The starting design is a 120-residue nanobody that sits against a mostly helical surface of a DUF6673 domain-containing protein from Ruthenibacterium.

Target sequence: MATIKVLDTELELDLLDADELEKVDAALQAVEGDAQQDPALSQADNMRKQVGAVRKAFDTIFGEGTGLRVMGEKNHLGVALTAFAQLTDAVQTQRAEFERSISSIKAKYSPNRAQRRAAAKK

Starting nanobody: EVQLVESGGGLVQPGGSLRLSCTTSTSIMSDFLMGWYRQAPGKQRELVASILSSGSAYYADSMKGRFTISRDNARNTVFLEMNNLTTEDTAVYYCNAFDVSRLANFKIYWGQGTQVTVSS

All structures and effects on binding described here are computed predictions, not measurements. Numbering runs sequentially along each chain and follows no antibody scheme.

The binder's CDR3 covers a hydrophobic patch that includes target Leu28, Val31, Leu81 and Phe84. CDR1 and CDR2 gather around target Thr82, and framework Arg45 forms a salt bridge with target Asp89. Each step mutates the parent sequence, meaning the best design so far.

## Step 1: F106T

Judged against the parent sequence, F106T confers improved predicted binding and is carried forward. In CDR3, Phe106 rests on target Leu28, Val31 and Phe84, whereas threonine only grazes target Thr88 and Gln92. Elsewhere, binder Tyr37 meets target Gln86, and binder Leu103 gains a backbone hydrogen bond to target Glu32. Removing the bulky ring may let the loop settle better.

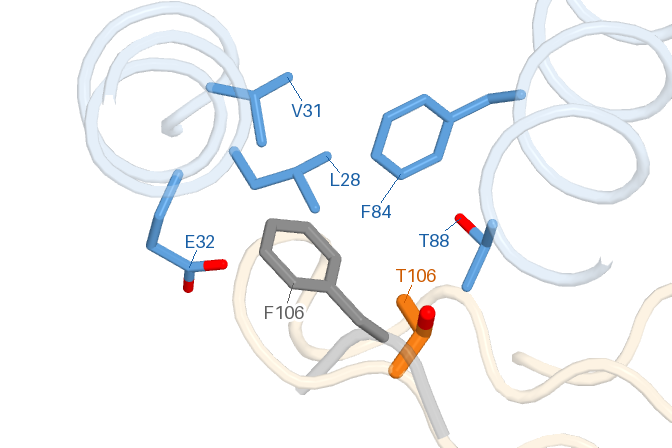
F106T is shown with the old side chain in gray, the new one in orange, and target Leu28, Val31, Glu32, Phe84 and Thr88 in blue. Here and below, any dashes link polar atoms that lie close in one sampled model; a bond that most other predictions lack is treated as absent in the text.

## Step 2: S50G and A104P

For predicted binding, S50G with A104P is strongly detrimental. Glycine removes the hydrogen bond from CDR2 Ser50 to target Thr82. In CDR3, proline lies against target Leu28, Glu32 and Phe84, but binder positions 103 and 104 both lose their backbone hydrogen bonds to Glu32. Proline's rigidity and lack of an amide hydrogen may contribute, although this step cannot separate the two mutations.

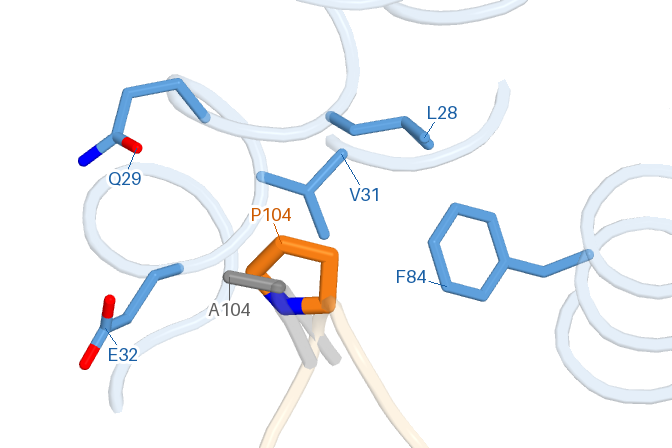
A104P is shown with target Leu28, Glu32 and Phe84.

## Step 3: L33V

According to the model, L33V likely diminishes binding. Leu33 in CDR1 spans target Leu81 and Thr82, while the shorter valine reaches only Leu81. Binder Trp110 also loses contact with target Asp89. Side-chain reach appears to matter here.

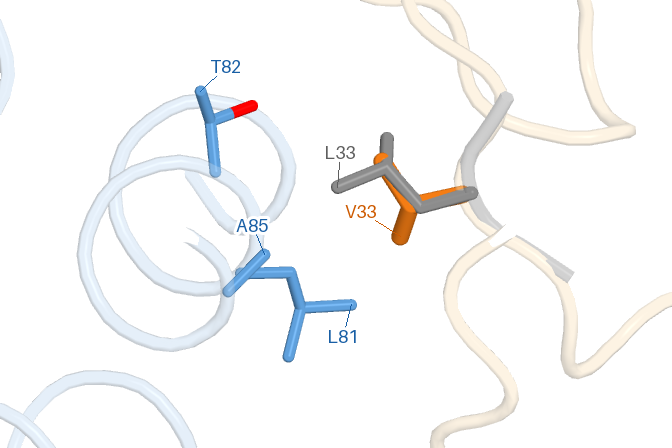
L33V is shown with target Leu81, Thr82 and Ala85.

## Step 4: L33M and R102K

Placed in the parent sequence, L33M and R102K leave predicted binding about where it was, and neither is kept. Methionine, long and nonpolar, preserves leucine's contacts with target Leu81 and Thr82. In CDR3, Arg102 only brushes target Glu32 and lysine finds no lasting partner, so little seems to be at stake.

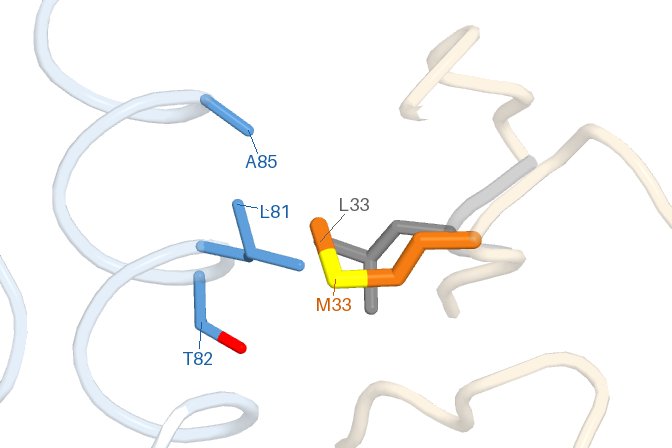
L33M is shown with target Leu81, Thr82 and Ala85.

## Step 5: L33Q

With L33Q, the binder is predicted to underperform the parent sequence. Glutamine still touches target Leu81 but replaces packing on target Thr82 with a hydrogen bond. That bond may not repay the cost of stripping water from the amide, which suggests that this position needs nonpolar character as well as length.

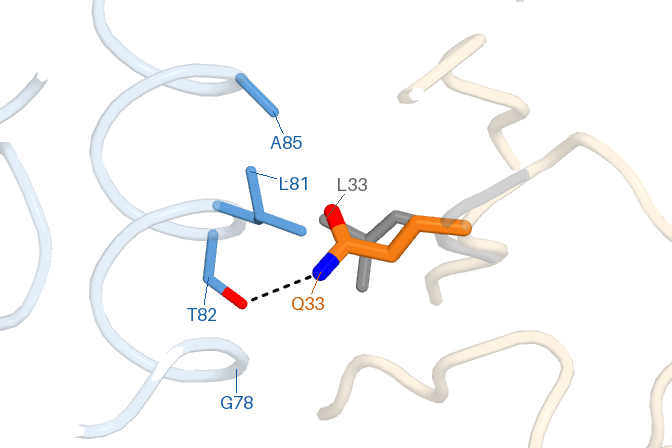
L33Q is shown with target Gly78, Leu81, Thr82 and Ala85.

## Step 6: I108H

Relative to the parent sequence, I108H confers improved computed binding and is carried forward. Ile108 in CDR3 leans on target Thr88 and Asp89. Histidine keeps both contacts, adds packing on target Ala85, and hydrogen bonds to Thr88 and the Ala85 backbone. Its compact polar ring plausibly suits this partly polar stretch of helix better than a hydrocarbon does. Other contacts shift too, with binder Leu103 reaching target Leu81 and binder Thr106 settling on target Thr88.

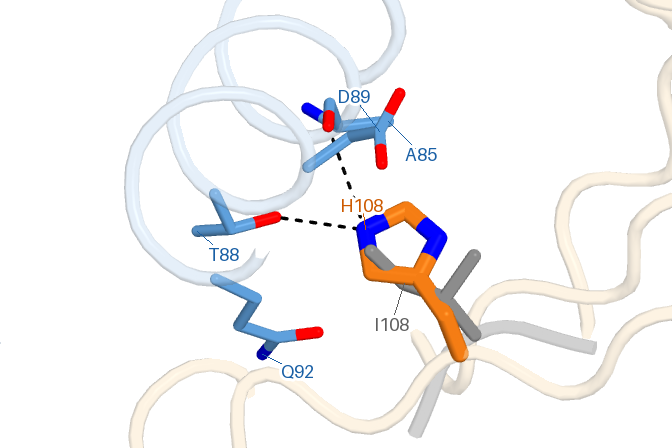
I108H is shown with target Ala85, Thr88, Asp89 and Gln92.

## Step 7: H108S

For modelled binding, H108S is severely detrimental. Serine gives up histidine's packing and both hydrogen bonds, leaving only a faint contact with target Gln92. The packing just gained by binder Leu103 and Thr106 also disappears. Polarity alone seems insufficient when the side chain is this short.

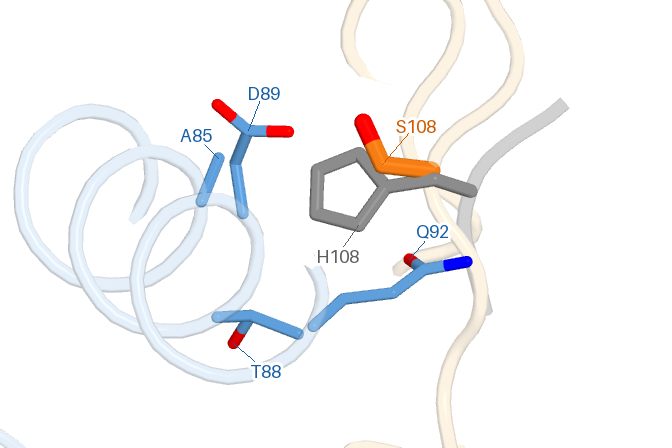
H108S is shown with target Ala85, Thr88, Asp89 and Gln92.

## Step 8: S56D and T106A

The model suggests that S56D and T106A together have little effect on binding, and neither is kept. In CDR2, residue 56 remains at the fringe, near target His76. Alanine loses the packing of binder Thr106 on target Leu28 and Thr88 and its hydrogen bonds to target Gln92. The contacts do not explain why these losses cost so little.

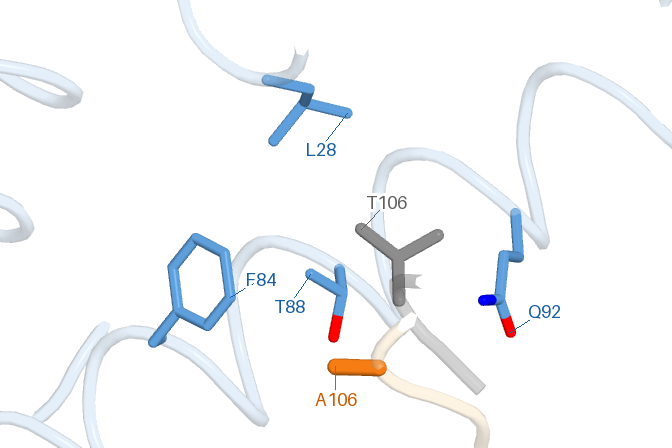
T106A is shown with target Leu28, Phe84, Thr88 and Gln92.

## Step 9: S56D

Introduced alone, S56D leaves predicted binding essentially unchanged and is not retained. Serine skims target His76, and aspartate skims both His76 and Gly78. This edge position appears to tolerate a charge, and S56D is unlikely to be masking a penalty from T106A in the previous step.

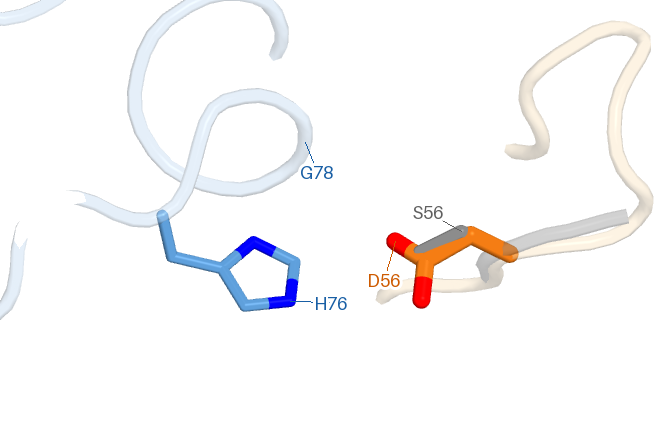
S56D is shown with target His76 and Gly78.

## Step 10: T106L

With T106L, the binder is expected to perform like the parent sequence, so threonine stays. Leucine keeps the contact with target Leu28 and the backbone hydrogen bond to target Gln92. It loses the side-chain hydrogen bond and trades target Thr88 for Phe84. The position seems to accept a range of non-aromatic side chains.

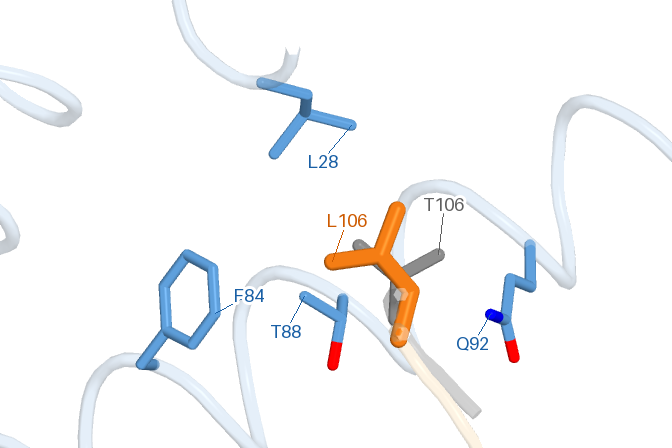
T106L is shown with target Leu28, Phe84, Thr88 and Gln92.

## Step 11: H108W

Compared with the parent sequence, H108W confers greatly diminished predicted binding. Tryptophan lies across target Thr88, Asp89 and Gln92 but makes neither of histidine's hydrogen bonds. Binder Phe98 and Thr106 also lose their packing on target Thr88. The larger ring probably cannot adopt histidine's geometry and disturbs its neighbors.

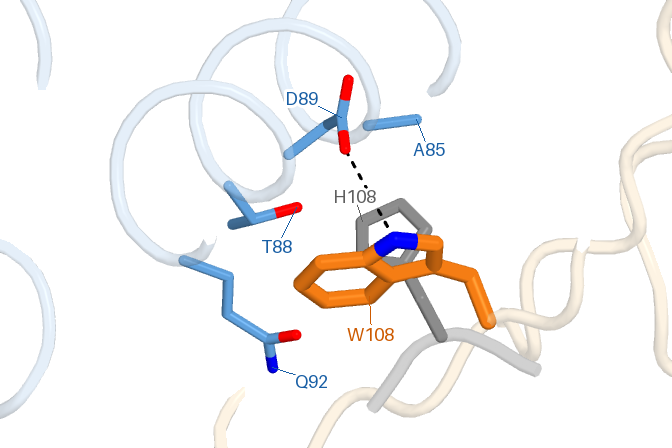
H108W is shown with target Ala85, Thr88, Asp89 and Gln92.

## Step 12: Y58I

For computed binding, Y58I is about neutral and is not adopted. Tyr58 in CDR2 touches target Leu7 and Thr82. Isoleucine keeps Thr82 and exchanges Leu7 for target Gly78 and Val79, apparently an even trade.

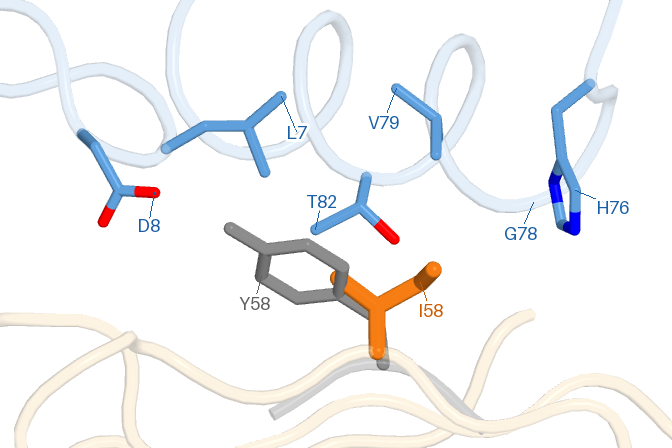
Y58I is shown with target Leu7, Gly78, Val79 and Thr82.

## Step 13: S50G

By the model's account, S50G alone likely diminishes binding. The hydrogen bond to target Thr82 vanishes and no other contact changes, which points to a real contribution from the serine hydroxyl. The larger loss in step 2 hints that A104P adds its own penalty, although the parent sequences differ.

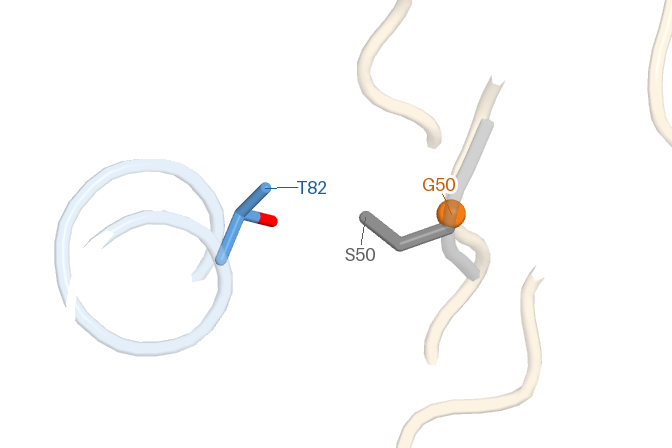
S50G is shown with target Thr82.

## Step 14: Y58E

In the parent sequence, Y58E leaves modelled binding much as it was, so tyrosine remains. Like isoleucine, glutamate leaves target Leu7 and lies against target Gly78, Val79 and Thr82. A salt bridge between binder Arg102 and target Glu32 is also lost. Binder position 58 appears not to require an aromatic ring.

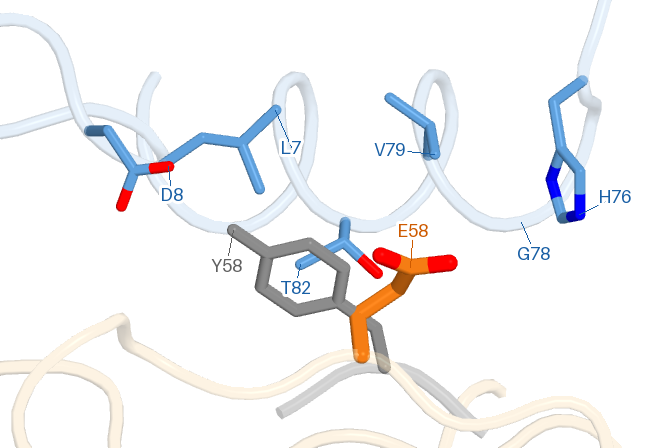
Y58E is shown with target Leu7, Gly78, Val79 and Thr82.

## Step 15: L52S

Carrying L52S, the binder is predicted to underperform the parent sequence. Leu52 in CDR2 covers target Gly78, whereas serine makes no stable contact. Binder Ser56 gains a hydrogen bond to target His76, but binder Thr106 loses one to target Gln92. Glycine leaves the helix backbone exposed, and a sizeable nonpolar side chain presumably fills that space better.

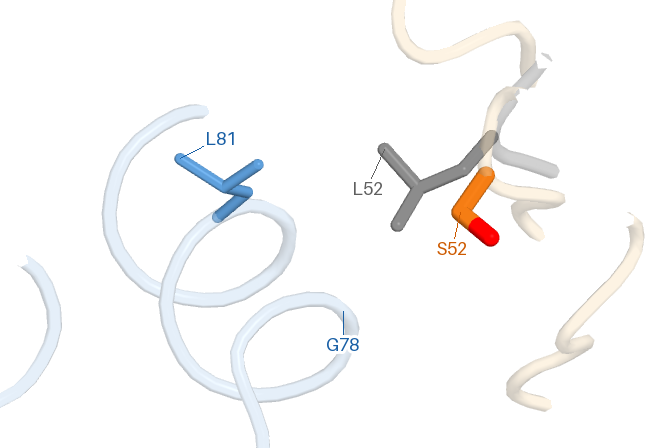
L52S is shown with target Gly78 and Leu81.

## Step 16: S54D and N105K

Judged against the parent sequence, S54D and N105K together confer improved predicted binding, and both are kept. Neither CDR2 position 54 nor CDR3 position 105 holds a stable target contact before or after. Binder Leu52 gains packing on target Leu81, while binder Phe98 and His108 lose packing on target Thr88, and binder Leu103 leaves target Val31. These shifts do not explain the gain. Loop shape or longer-range electrostatics may be involved, and neither mutation can be credited alone.

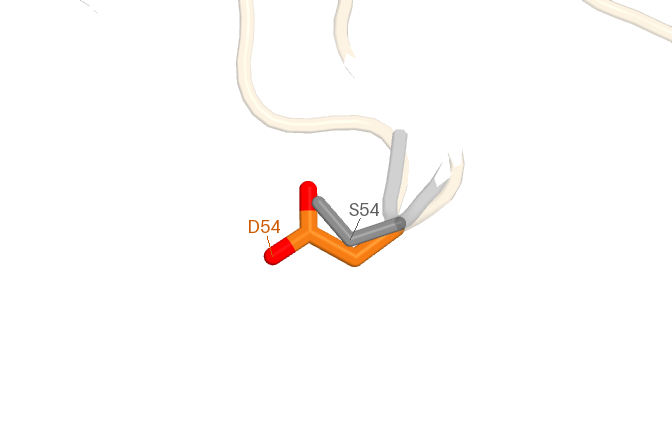
S54D is shown with no target residue near enough to be drawn.

## The resulting design

The best design carries S54D, N105K, F106T and I108H. It is predicted to bind far better than the starting nanobody, and its interface is modelled with confidence.

Final nanobody: EVQLVESGGGLVQPGGSLRLSCTTSTSIMSDFLMGWYRQAPGKQRELVASILSDGSAYYADSMKGRFTISRDNARNTVFLEMNNLTTEDTAVYYCNAFDVSRLAKTKHYWGQGTQVTVSS

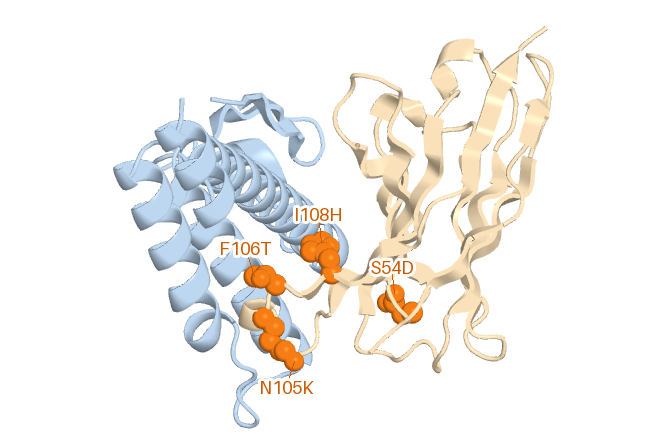
The whole final complex is shown with the target in pale blue, the binder in pale orange, and the side chains that differ from the start as orange spheres.

The predictions favor a binder that grips the target helix running from Gly78 to Gln92. At one end, they favor long nonpolar side chains on the binder: leucine or methionine at position 33, against target Leu81 and Thr82, and leucine at 52, over target Gly78. Binder Ser50 adds a hydrogen bond to target Thr82. Further along, the strongest preference is for binder His108, which both packs against the helix and hydrogen bonds to target Ala85 and Thr88. Binder Phe98, Val100 and Leu103 supply hydrophobic packing and binder Arg45 pairs with target Asp89, although no step tests these four positions.

Binder positions 56 and 58 tolerate the changes tried, and 106 accepts threonine, alanine or leucine. The predictions disfavor phenylalanine at 106, serine or tryptophan at 108, valine or glutamine at 33, glycine at 50, serine at 52 and possibly proline at 104.